# Tuning a nanobody against an alpha/beta fold hydrolase

The target was an alpha/beta fold hydrolase from Burkholderiales.

Target sequence: MPELMLIPGLNNTGDVFAGVVQALPVGVTAHCPSCPPLERVEAIADALLETAPERFFLAGFSFGGYVALAMLARVPQRVAGIALICSDSGADTPAQRERRRAARQRAADGEYEAMIEAQAGNAFHPASLARPDLLAARRRMVSDYGAERFIAHTEAVMQRPDRTGLLDGLRPTLFVAASDDAVFPPAGVQARAAAVPGAQYVCLPDAGHLLPMEQPRALADVLAAWVSARRG

Starting nanobody, numbered sequentially rather than by an antibody scheme: EVQLVESGGGLVQPGGSLTLSCAASGFTFSDYRMAWYRQAPGKKRELVAGIYGDVPIGYMDSVKGRFTISRDNAKNSVYLQMNSLRAEDTAVYYCAANEPGLEFAPDYWGQGTLVTVSS

Structure prediction before any mutation:
């Protein structure tokens, strides 16, 4: 049975994948750990590897892609394939780091949940903004994730190196984009995928940045097909 | 210094058309997601449409089929073609820009251009 590790993004617990797990076929064993409040992606990777299966497919969503690449760097022999979902492999620009420092300060000042609520228009597909069940689930997840984790993970993001070089095409590699993702637009994800020999690229419709919540079945189908193709 | 300068707003009758333009400077235009937002009196500012590369993203449902976002990287400009205008389209329209890779509200905003749709 293939093991699949699903690494959540910033402002997300492992529950971001609840709908994806529910839609996965019985033949795929999913693991959805929440990232601990550590200030380096390498430390987060080490922590997640302590309870990881001996060999696994690895999929990172957004920030979780940075963690997944750190896990790949640490134990390449254990990673059967890697998927980046609404994510990238590069490092922050100086302008991006400055924006993150400002956001971290707002969280330290007690404004975390309000700040993330204000970003809903950039995070969701417009149709998803009309779904009160989805918005409520997002608010609960942000509350569970918490400001402490946001502050630590924001530092981890700012310090991360560019790990694009790990995407050499020597293992199964998948890039998944969402049609309406304002954070990692499909054109950028597609360009990254085109630079990796033999990588598969899929763009899923009717979803924004929060693809695992917005189109969980479509994402599950892509992941299941990707994992199953590597068994034969 | 980053500048986003909107133009093309004005008074138009229902069913009419307008083209909004936004001239950008002070950043590498082709690397940025560009967007139009609008704010009617007493309402929250809302995303109308975005564009990254040549691909539009995020059209609000009430404008689909009537509004078209486009960009010209050679002119550092983004456009909003507004057709079949309705009274509810009356708002101040803002040009906005952000780098990809952040979940935040846009980095930069223009001053806005008023569109009034009235008989």
């Amino acid at each position: 049975m293939p093991e699949l590790m699903l690494i959540p993004g910033l402002n997300n617990t492992g529950d971001v994948f609840a709908g994806v797990v529910q839609a996965l076929p019985v033949g795929v064993t999913a693991h959805c750990p929440s990232c601990p409040p550590l200030e380096r992606v390498e430390a987060i990777a080490d922590a997640l590897l302590e309870t990881a299966p001996e060999r696994f497919f690895l999929a990172g969503f957004s920030f979780g892609g940075y963690v997944a690449l750190a896990m790949l760097a640490r134990v390449p022999q254990r990673v059967a394939g890697i998927a980046l979902i609404c994510s990238d492999s590069g490092a922050d620009t100086p302008a991006q780091r400055e924006r993150r420092r400002a956001a971290r300060q707002r969280a330290a000042d007690g404004e975390y949940e309000a700040m993330i609520e204000a970003q809903a228009g950039n995070a969701f597909h417009p149709a998803s903004l009309a779904r009160p069940d989805l918005l409520a689930a997002r608010r609960r997840m942000v509350s569970d994730y918490g400001a402490e984790r946001f502050i630590a993970h924001t530092e981890a993001v700012m310090q991360r190196p560019d790990r694009t070089g790990l995407l050499d095409g020597l293992r199964p590699t998948l890039f998944v984009a969402a049609s309406d993702d304002a954070v990692f637009p499909p054109a950028g994800v597609q360009a990254r995928a085109a630079a990796v020999p033999g990588a598969q690229y899929v763009c899923l419709p009717d979803a924004g940045h929060l693809l695992p919540m917005e189109q969980p079945r479509a994402l599950a189908d892509v992941l299941a097909a990707w994992v199953s193709a590597r068994r034969g | 210094e980053v500048q986003l300068v909107e133009s093309g707003g004005g008074l138009v009758q229902p069913g009419g058309s307008l083209t909004l333009s936004c001239a950008a400077s002070g950043f590498t235009f082709s690397d940025y997601r560009m967007a139009w937002y609008r704010q009617a009196p007493g309402k929250k500012r809302e995303l109308v449409a975005g564009i990254y590369g040549d691909v539009p993203i995020g059209y609000m449902d009430s404008v689909k089929g009537r509004f078209t976002i486009s960009r010209d990287n050679a002119k550092n400009s983004v456009y909003l073609q507004m057709n079949s205008l309705r009274a509810e389209d009356t708002a101040v329209y803002y040009c906005a820009a952000n780098e990809p890779g952040l979940e935040f509200a846009p980095d930069y905003w223009g001053q806005g251009t008023l569109v009034t749709v009235s008989s």

All structures and binding effects described here were computed, not measured.

## 1. P100L, E103D and D107Y

Predicted binding by this triple CDR3 variant fell far behind that of the starting design. Originally, the binder's P100 lay against target P185, E103 hydrogen-bonded to target N11 and H209, and D107 formed a salt bridge with target R99. The variant could not be placed reliably. Shortening one acid and removing another may have cost polar contacts, but the three effects could not be separated.

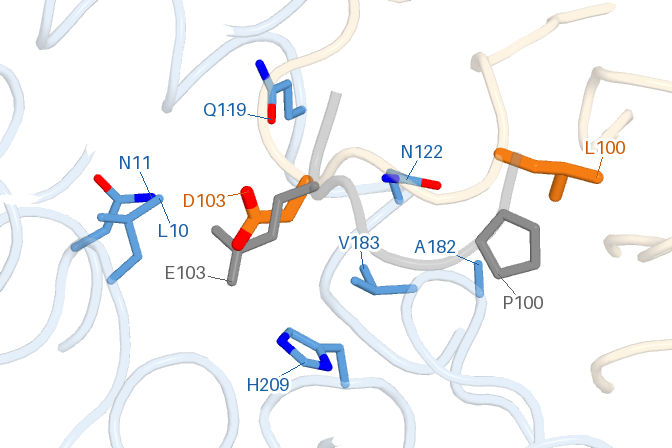
E103D and P100L near target N11, V183 and H209, with old side chains in gray, new ones in orange and target residues in blue. Only one of the repeated predictions is pictured each time, with dashes for its possible hydrogen bonds; the text follows the consensus of the predictions, so the two can differ.

## 2. L102Q

Modelled binding with L102Q worsened sharply. This CDR3 leucine had rested against target Q96, R99 and R100, and the glutamine variant had no dependable pose. Those target residues have polar tips but hydrocarbon stems, which plausibly suit a nonpolar neighbor.

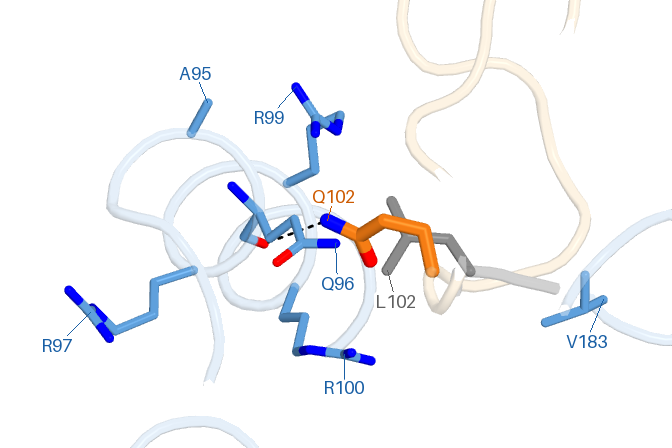
L102Q beside target Q96, R99 and R100.

## 3. R33S, Y52S and L102E

With these substitutions, computed binding deteriorated severely, and no convincing complex emerged. R33 in CDR1 had contacted target A182, while Y52 in CDR2 covered target P185 and A187. Serines offer much less packing surface, and glutamate put a charge in place of the binder's L102. Any of these could have been responsible.

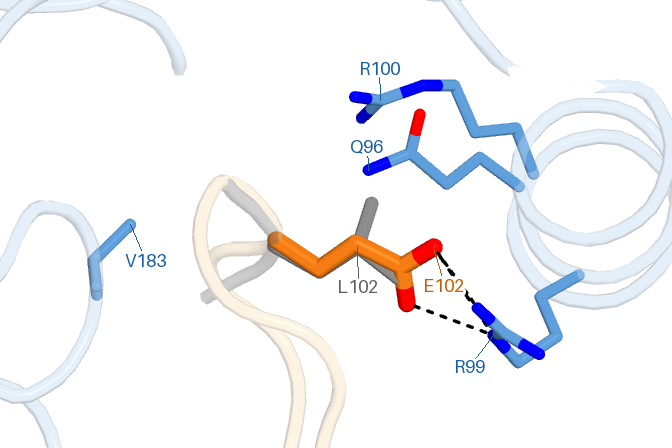
L102E with target Q96, R99, R100 and V183.

## 4. F104D

Per the model, F104D greatly lowered affinity. The CDR3 phenylalanine had leaned on target R99, R100 and A103, with its backbone hydrogen-bonded to target N122. An acid might seem a natural partner for two arginines, but the variant's position was uncertain, suggesting that charge could not replace the ring's broad surface.

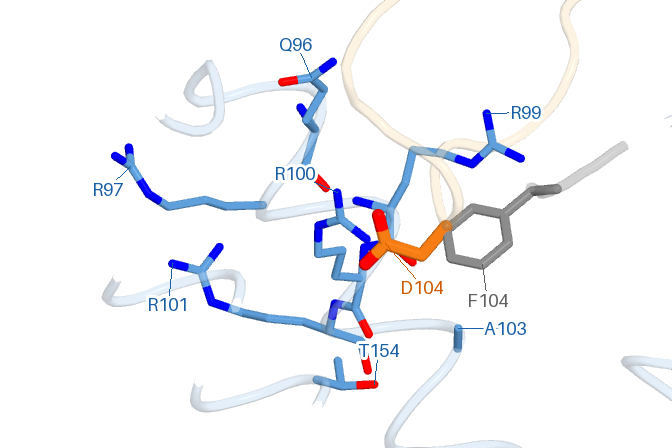
F104D, laid onto the earlier design's pose, near target R99, R100 and A103.

## 5. F104Y

The prediction classed F104Y as affinity-reducing, though less drastically than aspartate. Tyrosine kept the ring that had met target R99, R100 and A103, yet gave no trustworthy pose. Its added hydroxyl may have been hard to accommodate there.

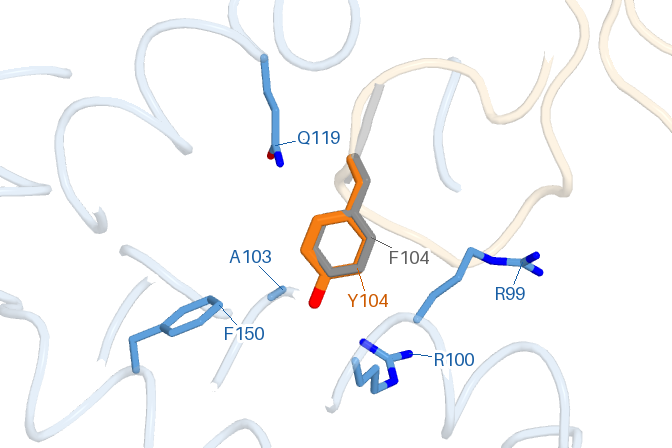
F104Y among target R99, R100, A103, Q119 and F150.

## 6. N98I, L102V and F104H

Computed binding by this variant trailed the working design, still the starting sequence, by a wide margin. N98 in CDR3 had only grazed target A182, whereas the binder's L102 and F104 both pressed on target R99 and R100. A shorter valine and a more polar histidine could have weakened that packing, although no reliable structure was available to show it.

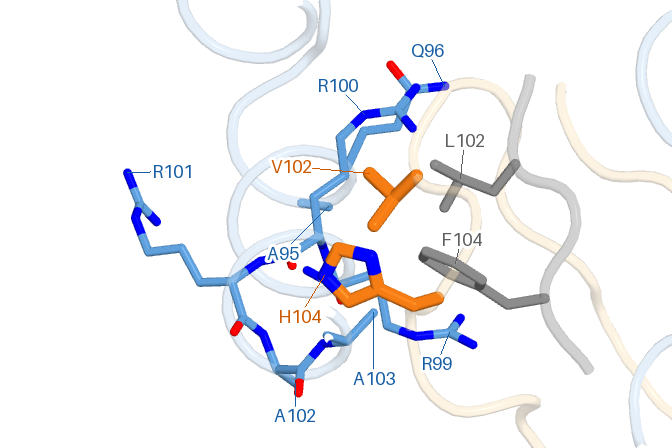
F104H and L102V, superimposed on the earlier pose, beside target Q96, R99, R100 and A103.

## 7. Y52R, I57W and G101D

Expected binding with these substitutions dropped steeply, leaving the pose unresolved. In CDR2, Y52 had touched target P185 and A187, and I57 had touched target D180. G101 in CDR3 had made backbone hydrogen bonds to target R100 and V183. Such a close approach may leave no room for a side chain, but the glycine substitution was not tested alone.

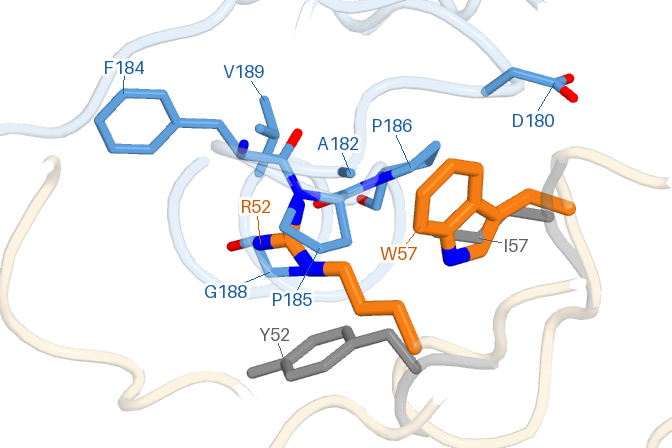
I57W and Y52R, overlaid on the earlier pose, near target D180, A182 and P185.

## 8. A105D

With A105D, predicted binding improved over the working design. The CDR3 alanine had made a backbone hydrogen bond to target R99, while the aspartate merely brushed target N122, so the contacts did not explain the gain. Extra negative charge near the target's arginines was one possible reason. A105D was carried forward.

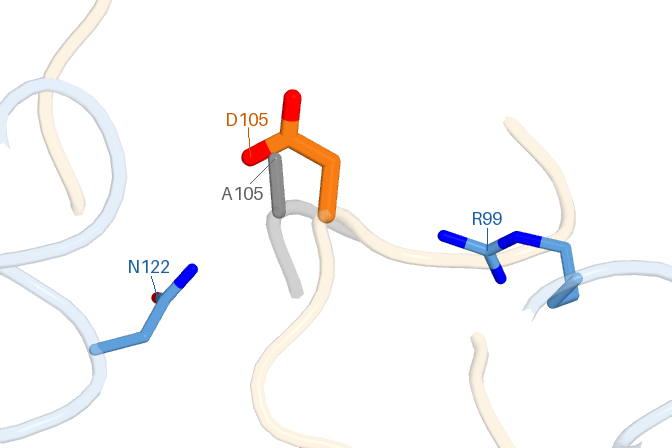
A105D with target R99 and N122.

## 9. G58N

According to the model, G58N probably left affinity about the same. In the new working design, this CDR2 glycine had skimmed target P126 and D180. Asparagine hydrogen-bonded with D180, but the binder's neighboring I57 lost its packing there, perhaps cancelling the benefit. The substitution was not kept.

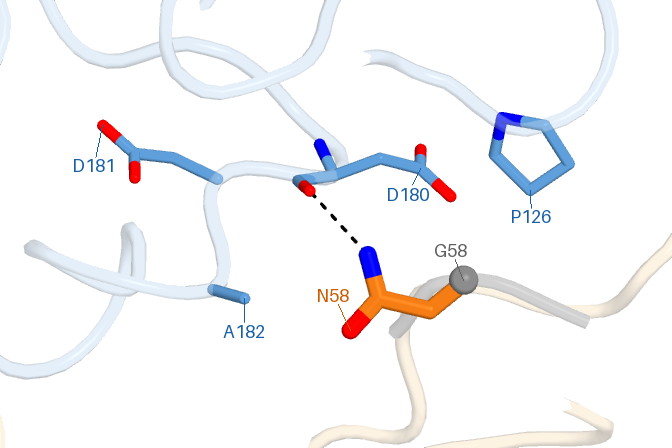
G58N near target P126, D180, D181 and A182.

## 10. L102Q

Retried alongside D105, L102Q was predicted to be strongly affinity-reducing. This time glutamine sat against target Q96, R99 and R100, as leucine had, and even added a hydrogen bond to the Q96 backbone. The contacts alone did not account for the loss. One possibility was that the new bond failed to repay the cost of taking an amide out of water.

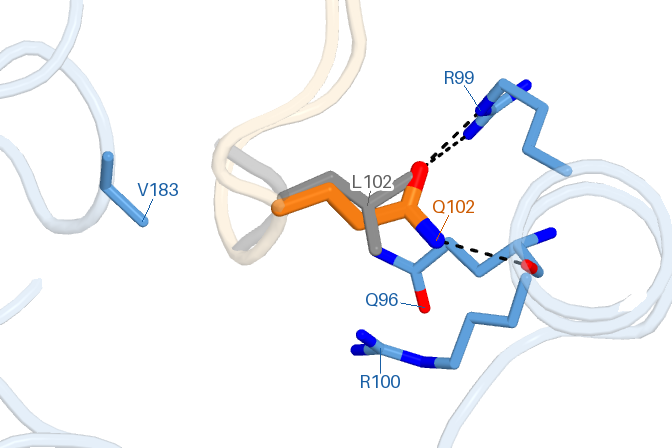
L102Q against target Q96, R99, R100 and V183.

## 11. R33L

Modelled binding by the R33L variant surpassed that of the working design. Leucine preserved the CDR1 contact with target A182, and the binder's I57 now reached that alanine too. An alanine's methyl group offers nothing to a positive charge, so a compact nonpolar partner may have suited it better. R33L joined A105D in the working design.

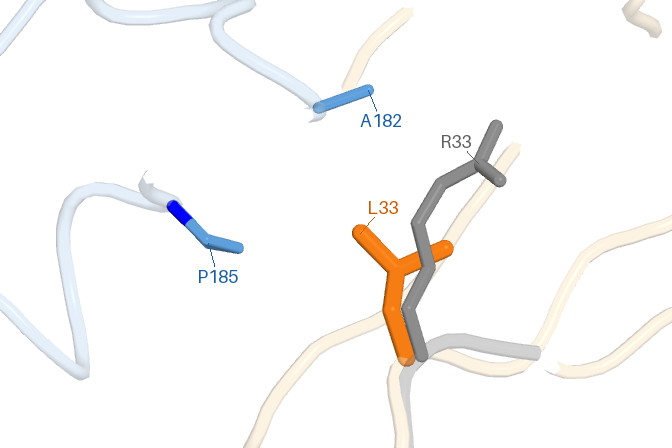
R33L beside target A182 and P185.

## 12. G58N

On this background, computed binding with G58N held roughly level. Glycine already made a backbone hydrogen bond to target D180. Asparagine kept it, added another to the D180 backbone and nestled against target P126. The extra contacts brought no clear advantage, and glycine stayed.

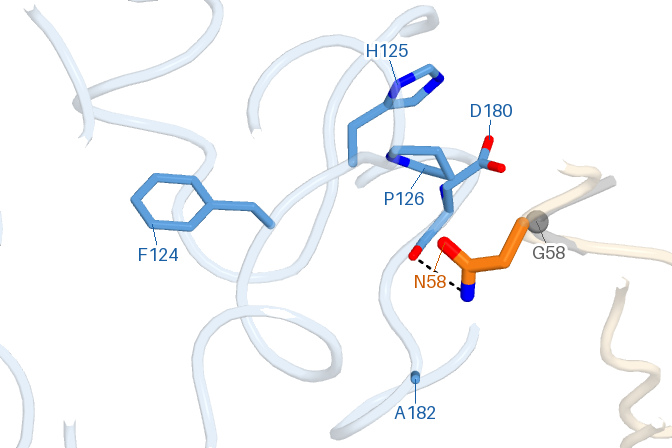
G58N with target F124, H125, P126 and D180.

## 13. I57L, G58N and N98D

With this trio, predicted binding improved on the working design. The binder's L57 met target D180 and A182 just as isoleucine had, and N58 repeated its contacts with target P126 and D180. In CDR3, D98 traded a glancing touch on target A182 for a salt bridge with target R99.

That bridge was an appealing explanation, since G58N alone had made little difference, but no variant isolated N98D or I57L. All three substitutions were carried forward.

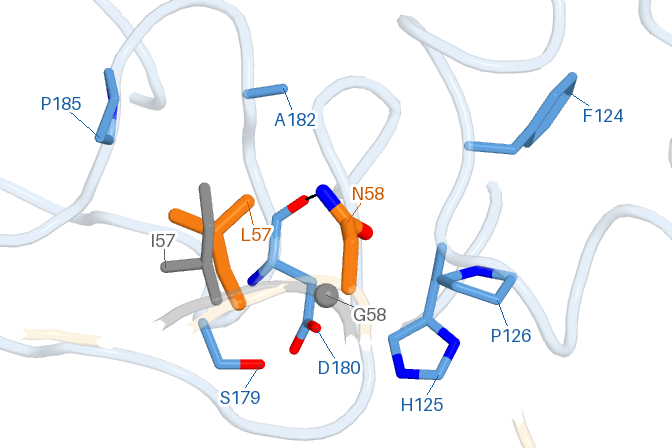
I57L and G58N near target P126, D180 and A182.

## 14. L102W

Per the model, L102W cut affinity substantially. Tryptophan kept leucine's contacts with target R99 and R100 but lost Q96. Next door, the binder's E103 lost its hydrogen bonds to target N11 and H209, while F104 gained contacts with target M115, I116 and Q119. The bulky ring apparently rearranged the loop's fit, and the new packing did not make up for it.

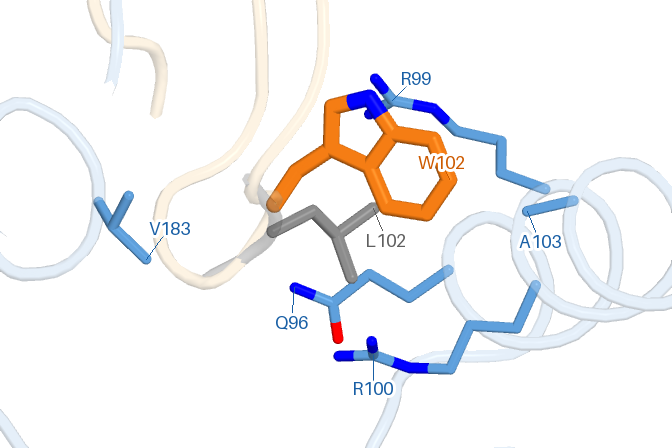
L102W among target Q96, R99, R100 and A103.

## 15. N58T, G101Y and D105N

This combination was computed to be heavily affinity-reducing, with no credible placement on the target. The binder's N58 had engaged target P126 and D180, and D105 by now hydrogen-bonded to target N122 and, through its backbone, R99. Tyrosine may have crowded the spot where G101 bonded to target R100 and V183, although the other two substitutions could also have contributed.

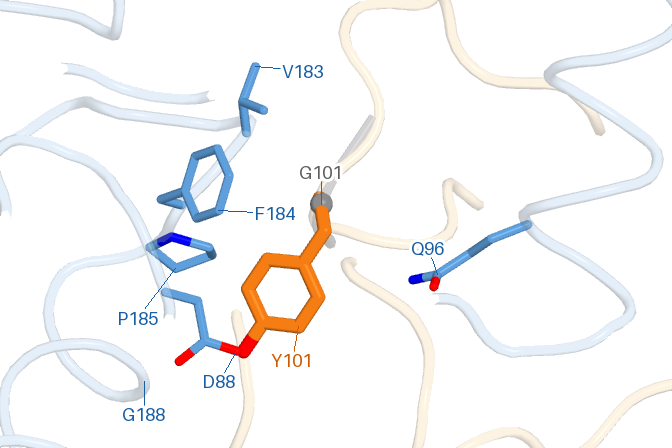
G101Y near target Q96, V183, F184 and P185.

## 16. L102N, F104H and D107E

Predicted binding by this variant trailed that of the working design. The binder's N102 made only faint contact with target R99 and V183. H104 kept target A103 and hydrogen-bonded to target Q119, but gave up both arginines. E107 gained a salt bridge with target R99, while D105 lost its bond to target N122. The new polar contacts seemingly could not offset these losses.

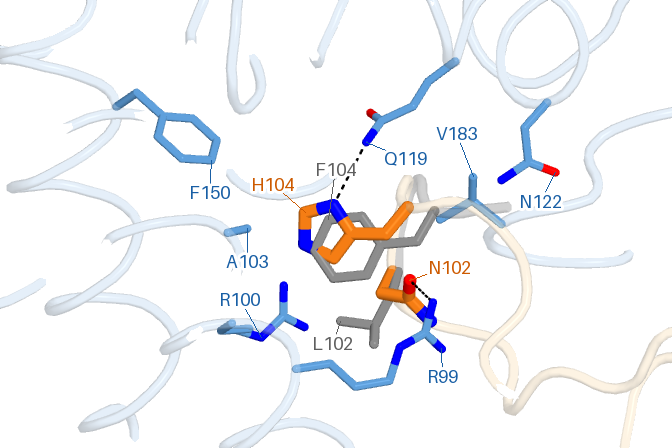
F104H and L102N with target R99, R100, A103 and Q119.

## 17. L33Y

Modelled binding with L33Y held about steady. Tyrosine rested on target A182 as leucine had, although the binder's L57 lost contact with that alanine and N58 with target P126. The larger ring appeared to be tolerated without adding anything, so leucine remained.

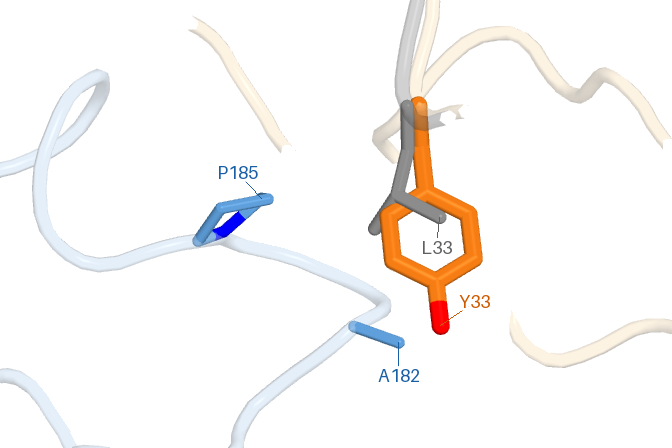
L33Y beside target A182 and P185.

## What this target wants from a binder

The best design overall was variant 13, carrying R33L, I57L, G58N, N98D and A105D. It had a confidently modelled interface and was predicted to bind far better than the starting nanobody.

Final sequence: EVQLVESGGGLVQPGGSLTLSCAASGFTFSDYLMAWYRQAPGKKRELVAGIYGDVPLNYMDSVKGRFTISRDNAKNSVYLQMNSLRAEDTAVYYCAADEPGLEFDPDYWGQGTLVTVSS

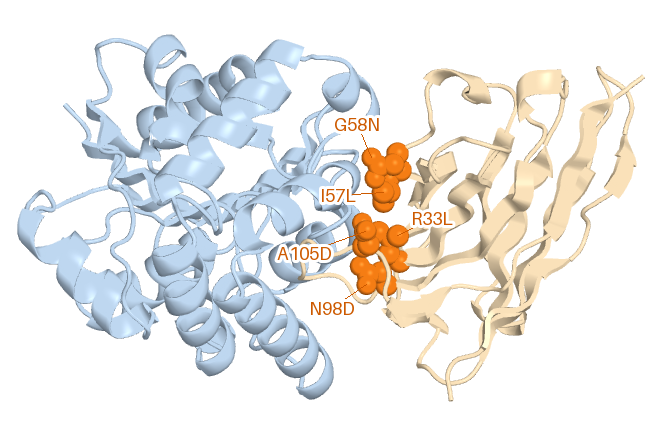
The whole final complex, with the target in pale blue, the binder in pale orange and side chains that differ from the start as orange spheres.

The predictions favored an interface carried by CDR3, with leucine at 102 and phenylalanine at 104 lying against the target helix bearing R99 and R100. They also favored designs that retained the binder's P100, G101 and E103, the last reaching target N11 and H209, though these three were changed only in combinations.

Around that core, the preferred design had acids: D105 near target N122 and, as part of a joint change, D98 paired with target R99. On the target's 180–187 stretch, leucine or tyrosine suited binder position 33, supported by Y52 and an aliphatic residue at 57. Position 58 accepted glycine or asparagine.

The predictions argued against glutamine or tryptophan at 102, aspartate or even tyrosine at 104 and, less certainly, a side chain at 101. They favored preserving the core's close nonpolar fit and adding complementary charge around it.